Reshaping a nanobody against a HigA antidote protein

The surface this nanobody covers is part acidic and part greasy, with helices that set carboxylates beside aromatic and aliphatic side chains. It belongs to a HigA family addiction module antidote protein from Pseudomonadota. Every structure and binding outcome here comes from computed models of the complex, and none is measured.

The target sequence: MRTLGYVTPGDVLREEFLEPLAISGRQLARDIGVAPNRISQLLKGERSVTAETALLLAKRFETSPEFWLNLQNSHDLEKARDKLSASGLSFPEWGPHSSVL

The starting nanobody: QVQLQESGGGLVQAGGSLRLSCTVSGRTDYVLMMGWFRQAAGKGREFVAAMELLDDITYHTDSVKGRFTISKDSAKNTMYLQMNSLKPEDTAVYYCAHLRPSNRPDDLARVLNWGQGTQVTVSS

Modelled complex:
Amino acid sequence: MRTLGYVTPGDVLREEFLEPLAISGRQLARDIGVAPNRISQLLKGERSVTAETALLLAKRFETSPEFWLNLQNSHDLEKARDKLSASGLSFPEWGPHSSVL
Amino acid sequence: QVQLQESGGGLVQAGGSLRLSCTVSGRTDYVLMMGWFRQAAGKGREFVAAMELLDDITYHTDSVKGRFTISKDSAKNTMYLQMNSLKPEDTAVYYCAHLRPSNRPDDLARVLNWGQGTQVTVSS
Repeated sequence: MRTLGYVTPGDVLREEFLEPLAISGRQLARDIGVAPNRISQLLKGERSVTAETALLLAKRFETSPEFWLNLQNSHDLEKARDKLSASGLSFPEWGPHSSVL
Repeated sequence: QVQLQESGGGLVQAGGSLRLSCTVSGRTDYVLMMGWFRQAAGKGREFVAAMELLDDITYHTDSVKGRFTISKDSAKNTMYLQMNSLKPEDTAVYYCAHLRPSNRPDDLARVLNWGQGTQVTVSS
């Protein structure tokens, strides 16, 4: 069962961008000037979004670069929390939720 | 796919308030941006408001700033549009939309899926 924080940036790239726009990973790699292997690894969840990649994706898709980096951070935190919780650690609530309007 | 169902429309006097709801179902774990558009009779659809769901960043068109507030309830998979100080020119069919994440949410090309719409009529 997936939660928002467990979705990889690659999953979002595929589902919300590439598929709806009918863009292949190979075409994306050509568009942003990177090796196709970098895009394929990103889509498979085997490669993290770096600041360079976030800038390239932001330019290509007219997002902020922070969108991609925050998505990566959210995924990494949830994954680490699950791993550490499975080893018996618990964590405090670190601050106000961002749901305040 | 994602299904969107609007509710809360109706007839209201100028100066009044309404709250629209959009319930999201289906494949919701990839829904990262949602918005509201409206279409007055004889006009195209225009952007009203949007929200990036990860960071709660909101966008509003100038004509509704200070009057309309977009919000969410993640536990209910529901997005809201609180509409205050309603004017006759706010009369339109209001559509909930699932958006490709963007810092330019007013572009209709970014809409991935539409709801069926709910009528809002503001009488003078």

Residues are numbered sequentially along each chain, without an antibody numbering scheme. At the start, the binder's CDR1 loop lies by the target's Asp11, Glu15 and Glu16, CDR2 meets Asn70 and Leu71, and CDR3 reaches from Phe17 to Glu62. Each candidate makes one or more swaps in the template, meaning the best design so far.

If R100K were the only difference from the template, would predicted binding stay the same? No, it would fall sharply. The binder's Arg100, in CDR3, rests against the target's Glu16, Phe17 and Leu21, while the lysine version cannot be placed reliably. Lysine keeps the charge, so charge alone apparently does not make a residue fit here.

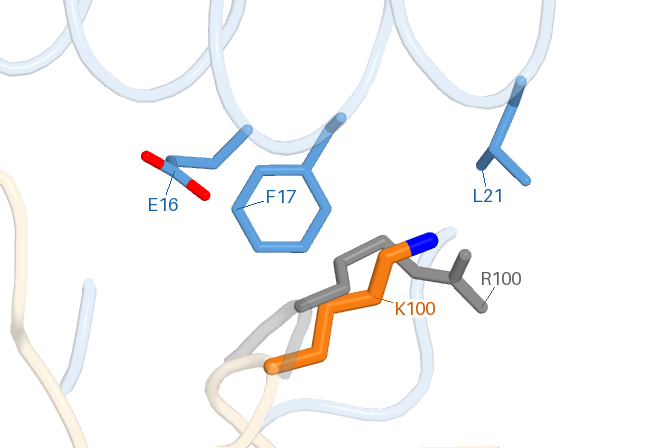
R100K beside the target's Glu16, Phe17 and Leu21, with the old side chain gray, the new one orange and target residues blue. Throughout, dashed lines are the polar contacts of just the one model drawn; the text counts only contacts that most of the models share.

Would R27L, Y30F, P101Y and R110M together loosen the binder's hold? Yes, the predicted hold is far weaker. The swaps remove the arginines that pair with the target's Glu15 and Glu62, strip the hydroxyl from binder Tyr30, and put a bulky ring where binder Pro101 meets the target's Phe17 and Phe67. No convincing complex emerges, and no single swap can be blamed.

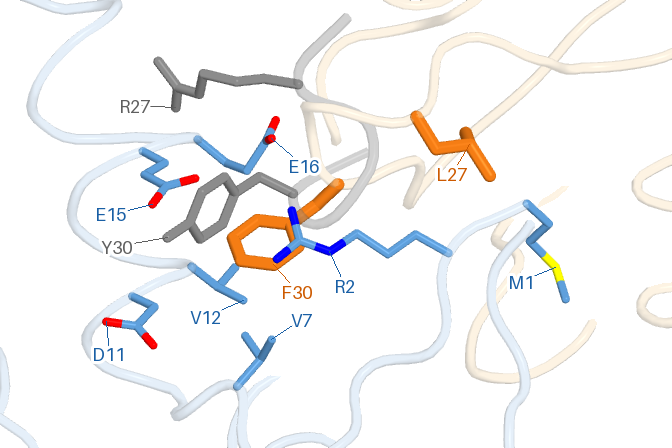
Y30F and R27L near the target's Val7, Asp11, Glu15 and Glu16.

Does R104H undermine what the template does well? No, it keeps pace in the prediction. The binder's Arg104, in CDR3, forms a salt bridge with the target's Glu62, and histidine simply leans on that glutamate. The bridge seems dispensable, though with no gain the template keeps arginine.

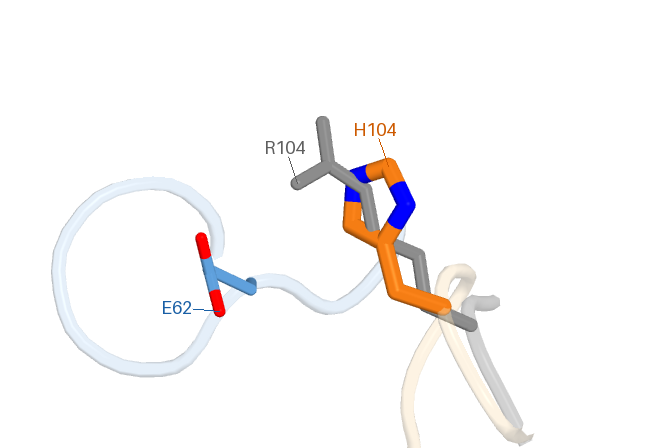
R104H next to the target's Glu62.

Is a candidate with Y30D, L32D, R110K and L112K a tighter or a looser binder? Much looser, by prediction, with no dependable binding position. In the template, binder Tyr30 lies along the target's acidic helix, Leu32 touches its Val12 and Phe67, Arg110 engages its Phe61 and Glu62, and Leu112 covers its Pro20. Placing carboxylates near acidic and greasy surfaces is plausibly costly, but the effects cannot be separated.

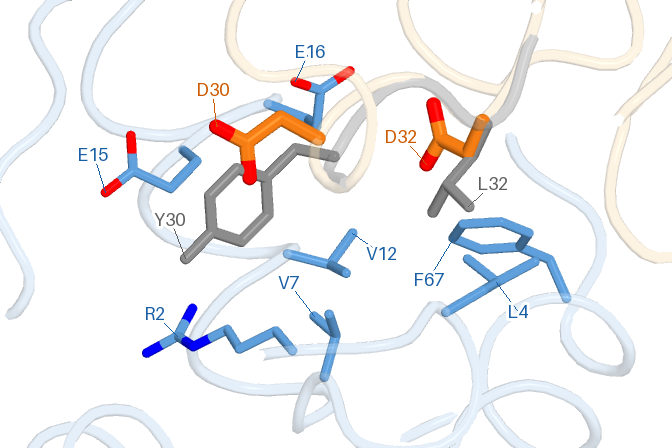
Y30D and L32D, laid onto the template's pose, near the target's Val12, Glu15, Glu16 and Phe67.

Would L54V count as an affinity-maturing swap? No, it erodes predicted affinity. The binder's Leu54, in CDR2, sits against the target's Asn70 and Leu71, and with valine the model is unsure where the binder belongs. The shorter side chain may fail to reach that helix.

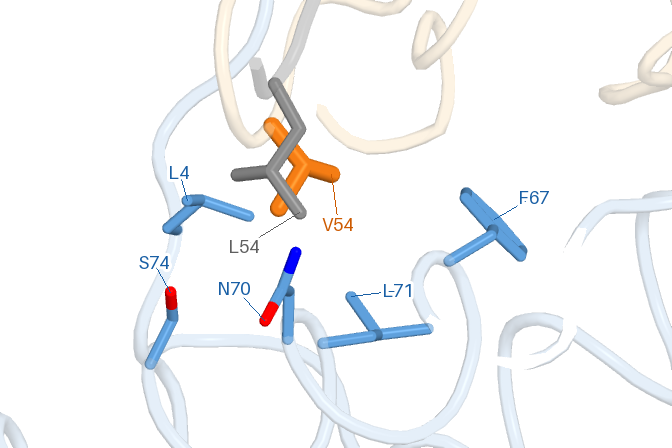
L54V facing the target's Phe67, Asn70 and Leu71.

Does Y30T compromise binding relative to the template? No, it is a predicted improvement. The binder's Tyr30 spreads over the target's Val7, Asp11, Glu15 and Glu16. Threonine trades Val7 for Val12 and adds hydrogen bonds to Glu15 and Glu16, probably because its hydroxyl sits close to the backbone, within reach of both. Y30T joins the template.

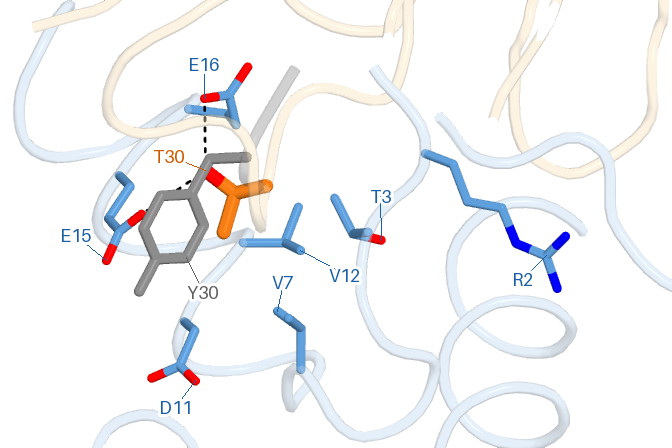
Y30T among the target's Asp11, Val12, Glu15 and Glu16.

With D29R as the only difference, would modelled binding remain the same? No, it would increase. Old and new side chains at this CDR1 position both touch the target's Val7, so the contacts do not explain the gain. Reversing a negative charge near the target's Asp11 and Glu15 is a plausible cause. D29R is carried forward.

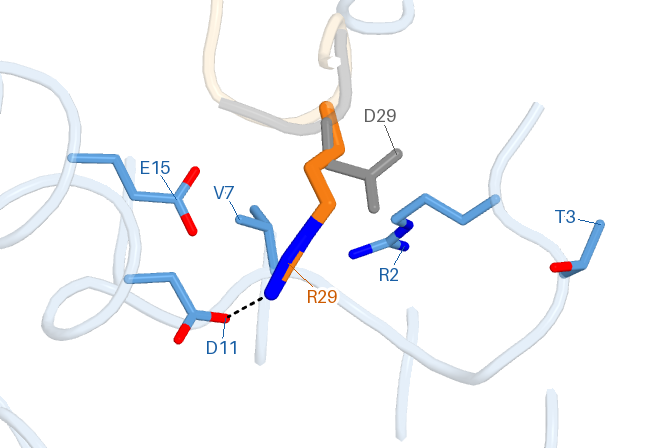
D29R near the target's Val7, Asp11 and Glu15.

Is R100S likely to weaken the binder's hold? Unlikely, as the predicted hold tightens. The binder's Arg100 lies on the target's Phe17 and Leu21, whereas serine hydrogen-bonds to the backbone of the target's Glu16. Elsewhere, binder Arg29 gains a salt bridge to Glu15, and binder Arg110 exchanges its bridge to Glu62 for a hydrogen bond to the Phe61 backbone. A small polar residue may let the loop settle better, and the template adopts it.

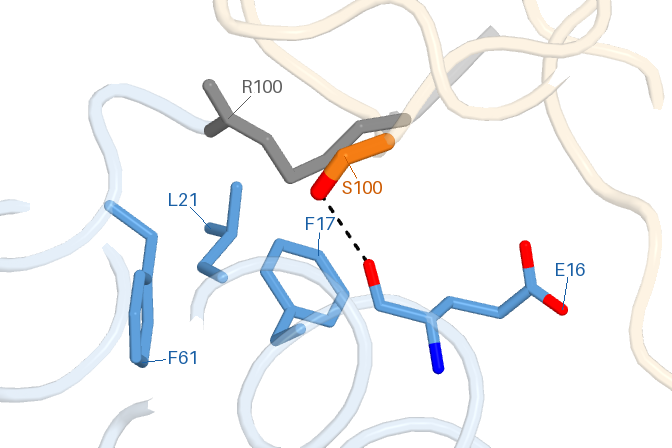
R100S beside the target's Glu16, Phe17 and Leu21.

Does T30K undercut the template's strengths? Yes, predicted binding suffers badly. The hydrogen bonds from binder Thr30 to the target's Glu15 and Glu16 vanish, and lysine lies instead against the target's Leu4, Val100 and Leu101. The binder shifts, and its Arg27 loses Glu15. Despite a complementary charge, lysine seems too long for threonine's place.

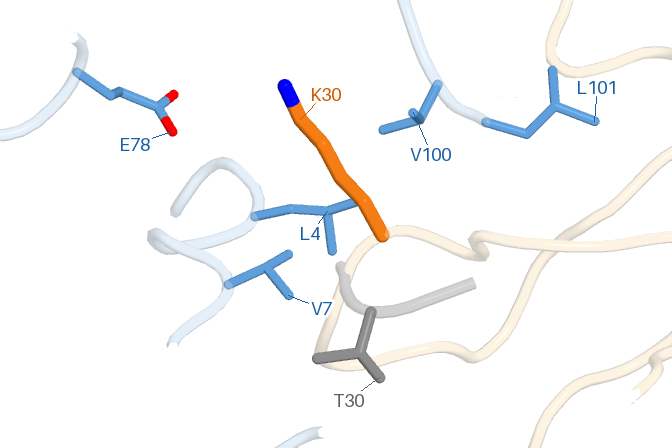
T30K, with the old binder laid onto the new pose, near the target's Leu4, Val100 and Leu101.

Relative to the template, does R104E bind more tightly or more loosely? Far more loosely, the model says. The binder's salt bridge to the target's Glu62 becomes a close meeting of negative charges, and a restored bridge from binder Arg110 does not compensate. Since histidine is tolerated here, repulsion is a likelier cause than the missing arginine.

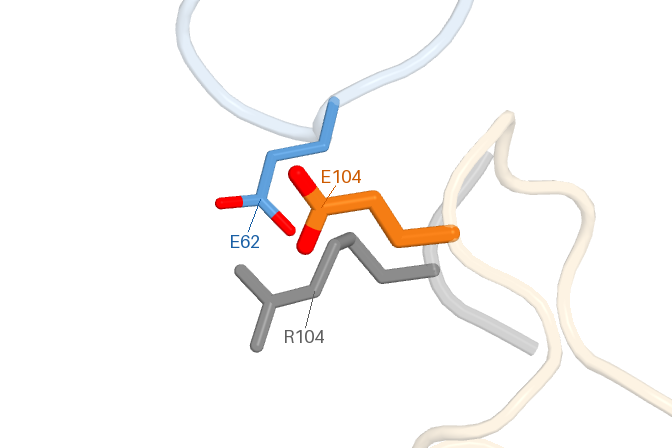
R104E next to the target's Glu62.

Would R27F, L54G, R104S and L112T together mature affinity? No, computed affinity drops steeply, and the binder finds no clear resting place. The swaps give up salt bridges to the target's Glu15 and Glu62 and cut back the leucines covering its Leu71 and Pro20. Glycine at binder position 54 is a suspect, given the valine result, but it is not tested alone.

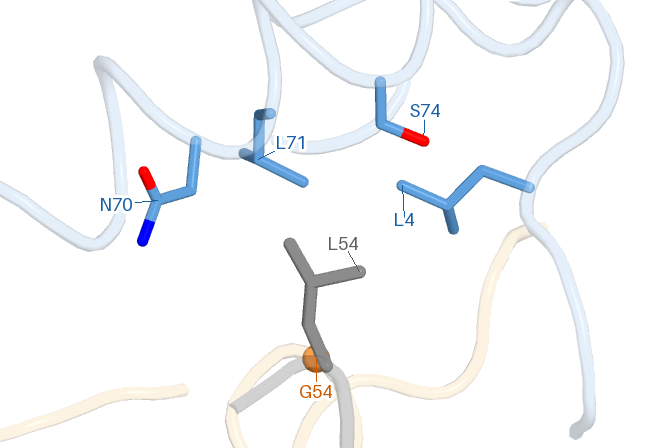
L54G, laid onto the template's pose, facing the target's Leu4, Asn70 and Leu71.

Does R110Y compromise predicted binding? Yes, severely. The binder's Arg110, in CDR3, hydrogen-bonds to the backbone of the target's Phe61, and the tyrosine candidate yields no trustworthy arrangement. A rigid ring may be unable to copy the flexible reach of arginine.

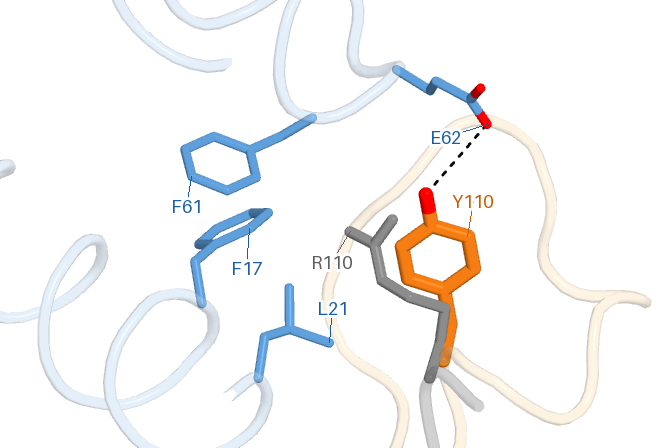
R110Y near the target's Phe17, Leu21, Phe61 and Glu62.

If T30Q were the sole change, would predicted binding hold steady? No, it would decrease greatly. Glutamine can form hydrogen bonds, yet it leaves threonine's site by the target's Glu15 and Glu16 and touches the target's Val100 instead. Binder Arg27 again loses its salt bridge to Glu15. Polarity apparently needs the right length and shape here.

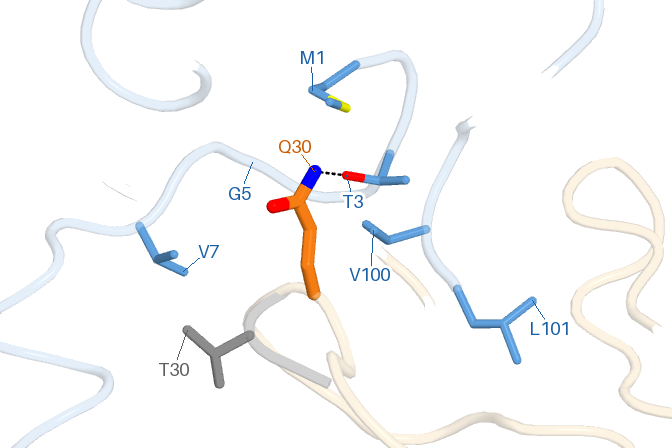
T30Q, with the old binder laid onto the new pose, near the target's Val7, Val100 and Leu101.

Would L32R, D55L, D107N and L108E together compromise the hold? Probably not, since the modelled hold tightens. In CDR1, Arg32 keeps leucine's contacts with the target's Val12 and Phe67 and exchanges Leu4 and Leu71 for Val100. In CDR2, Leu55 replaces a hydrogen bond to the target's Asn70 with close contact along Glu66 and Asn70, which also removes a negative charge near a glutamate. Binder positions 107 and 108 make no lasting contact before or after. Binder Glu52 and Leu54 now reach Phe67, while binder Arg29 loses its salt bridges. Credit belongs to the set, and all four swaps enter the template.

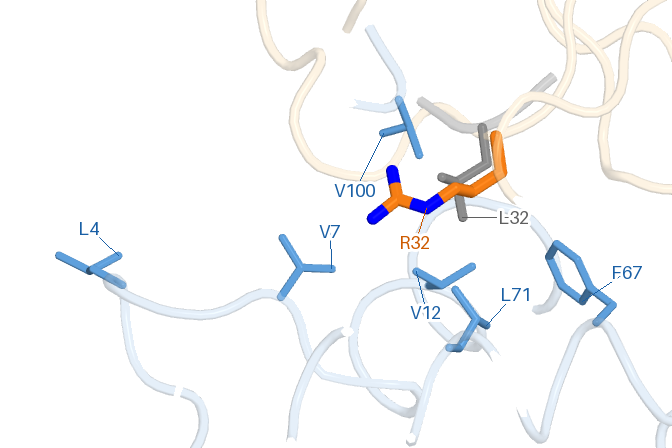
L32R among the target's Val12, Phe67, Leu71 and Val100.

Do R27S, V31L, R32M and S100D undermine the template? Yes, the predicted loss is large, and the complex is left uncertain. The binder gives up the salt bridges from its Arg27 to the target's Glu15 and Glu19, enlarges its Val31, which only grazes the target, and loses the charge at position 32. It also trades its Ser100 for an acid beside the target's Glu16. Any of these could contribute.

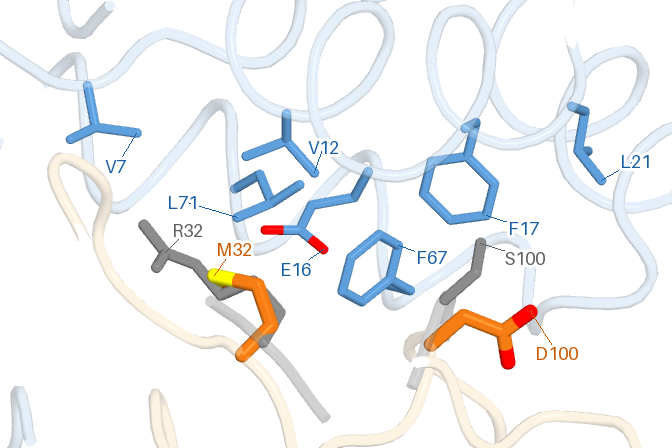
R32M and S100D near the target's Val12, Glu16, Phe17 and Phe67.

Is the R32K candidate tighter or looser than the template? Neither, as predicted affinity is about the same. Lysine keeps the contacts with the target's Val12 and Phe67 and touches Leu71 in place of Val100. Both side chains have long hydrocarbon stems, which may be what this greasy patch uses. Arginine stays.

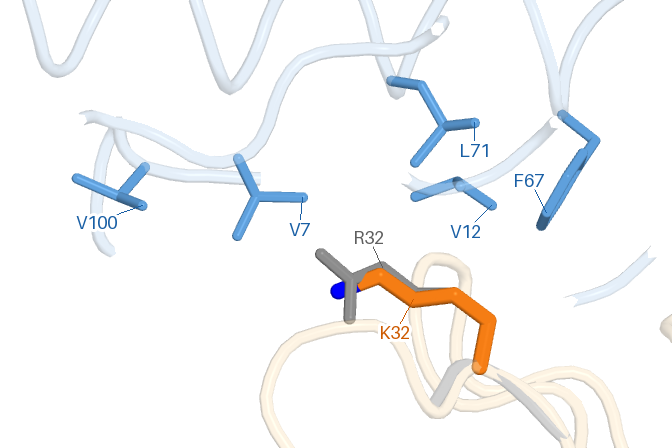
R32K among the target's Val12, Phe67, Leu71 and Val100.

Is S100D on its own an affinity-maturing swap? No, expected affinity declines. The binder's serine hydrogen-bonds to the backbone of the target's Glu16, while aspartate merely rests on Phe17. It likely suffers from having no hydroxyl to donate and from bringing negative charge to an acidic helix.

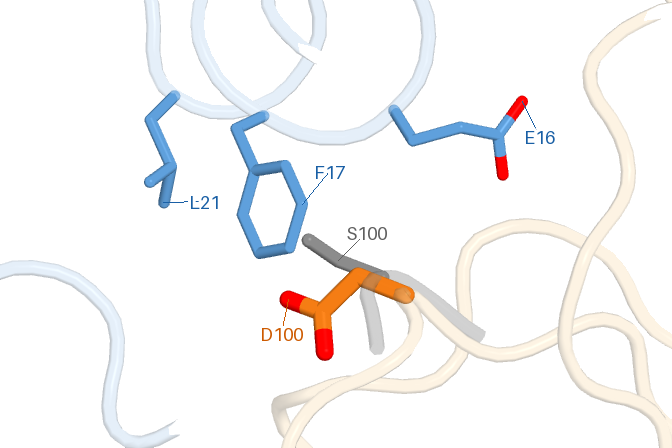
S100D beside the target's Glu16, Phe17 and Leu21.

Does T30L compromise binding relative to the template? Yes, the prediction is weaker, though less drastically than with lysine or glutamine. Leucine stays against the target's Asp11, Glu15 and Glu16 but cannot make threonine's hydrogen bonds, which suggests that the hydroxyl matters as well as the fit.

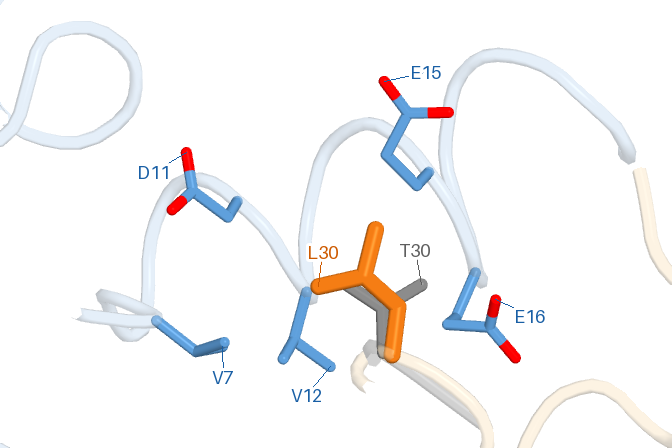
T30L among the target's Val7, Asp11, Glu15 and Glu16.

The best design overall carries D29R, Y30T, L32R, D55L, R100S, D107N and L108E. It is predicted to bind far better than the starting nanobody, with a confidently modelled interface.

Its sequence: QVQLQESGGGLVQAGGSLRLSCTVSGRTRTVRMMGWFRQAAGKGREFVAAMELLLDITYHTDSVKGRFTISKDSAKNTMYLQMNSLKPEDTAVYYCAHLSPSNRPDNEARVLNWGQGTQVTVSS

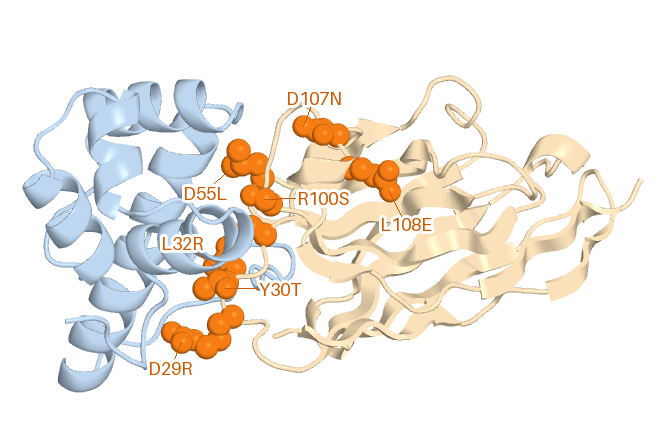
The final complex, with the target pale blue, the binder pale orange and side chains that differ from the start as orange spheres.

Along the target's acidic helix, the predictions favor compact hydroxyl side chains on the binder: Thr30 bonding to Glu15 and Glu16, and Ser100 to the Glu16 backbone. They prefer arginine to aspartate at binder position 29, and the design retains Arg27 and His98 as further partners for these glutamates.

On the greasier surface around the target's Val12, Phe17, Phe67 and Leu71, the models favor binder side chains with enough hydrocarbon to make contact: leucine at 54, and arginine or lysine at 32, accompanied by Leu55 and Pro101, whose separate contributions are untested. Near the target's Phe61 and Glu62, they favor arginine at binder position 110 and accept arginine or histidine at 104.

The binder swaps to avoid, on these predictions, are acids at 100 or 104, lysine at 100, longer side chains at 30, a shorter one at 54 and tyrosine at 110. Positive charge appears to suit this acidic target only where the side chain also fits.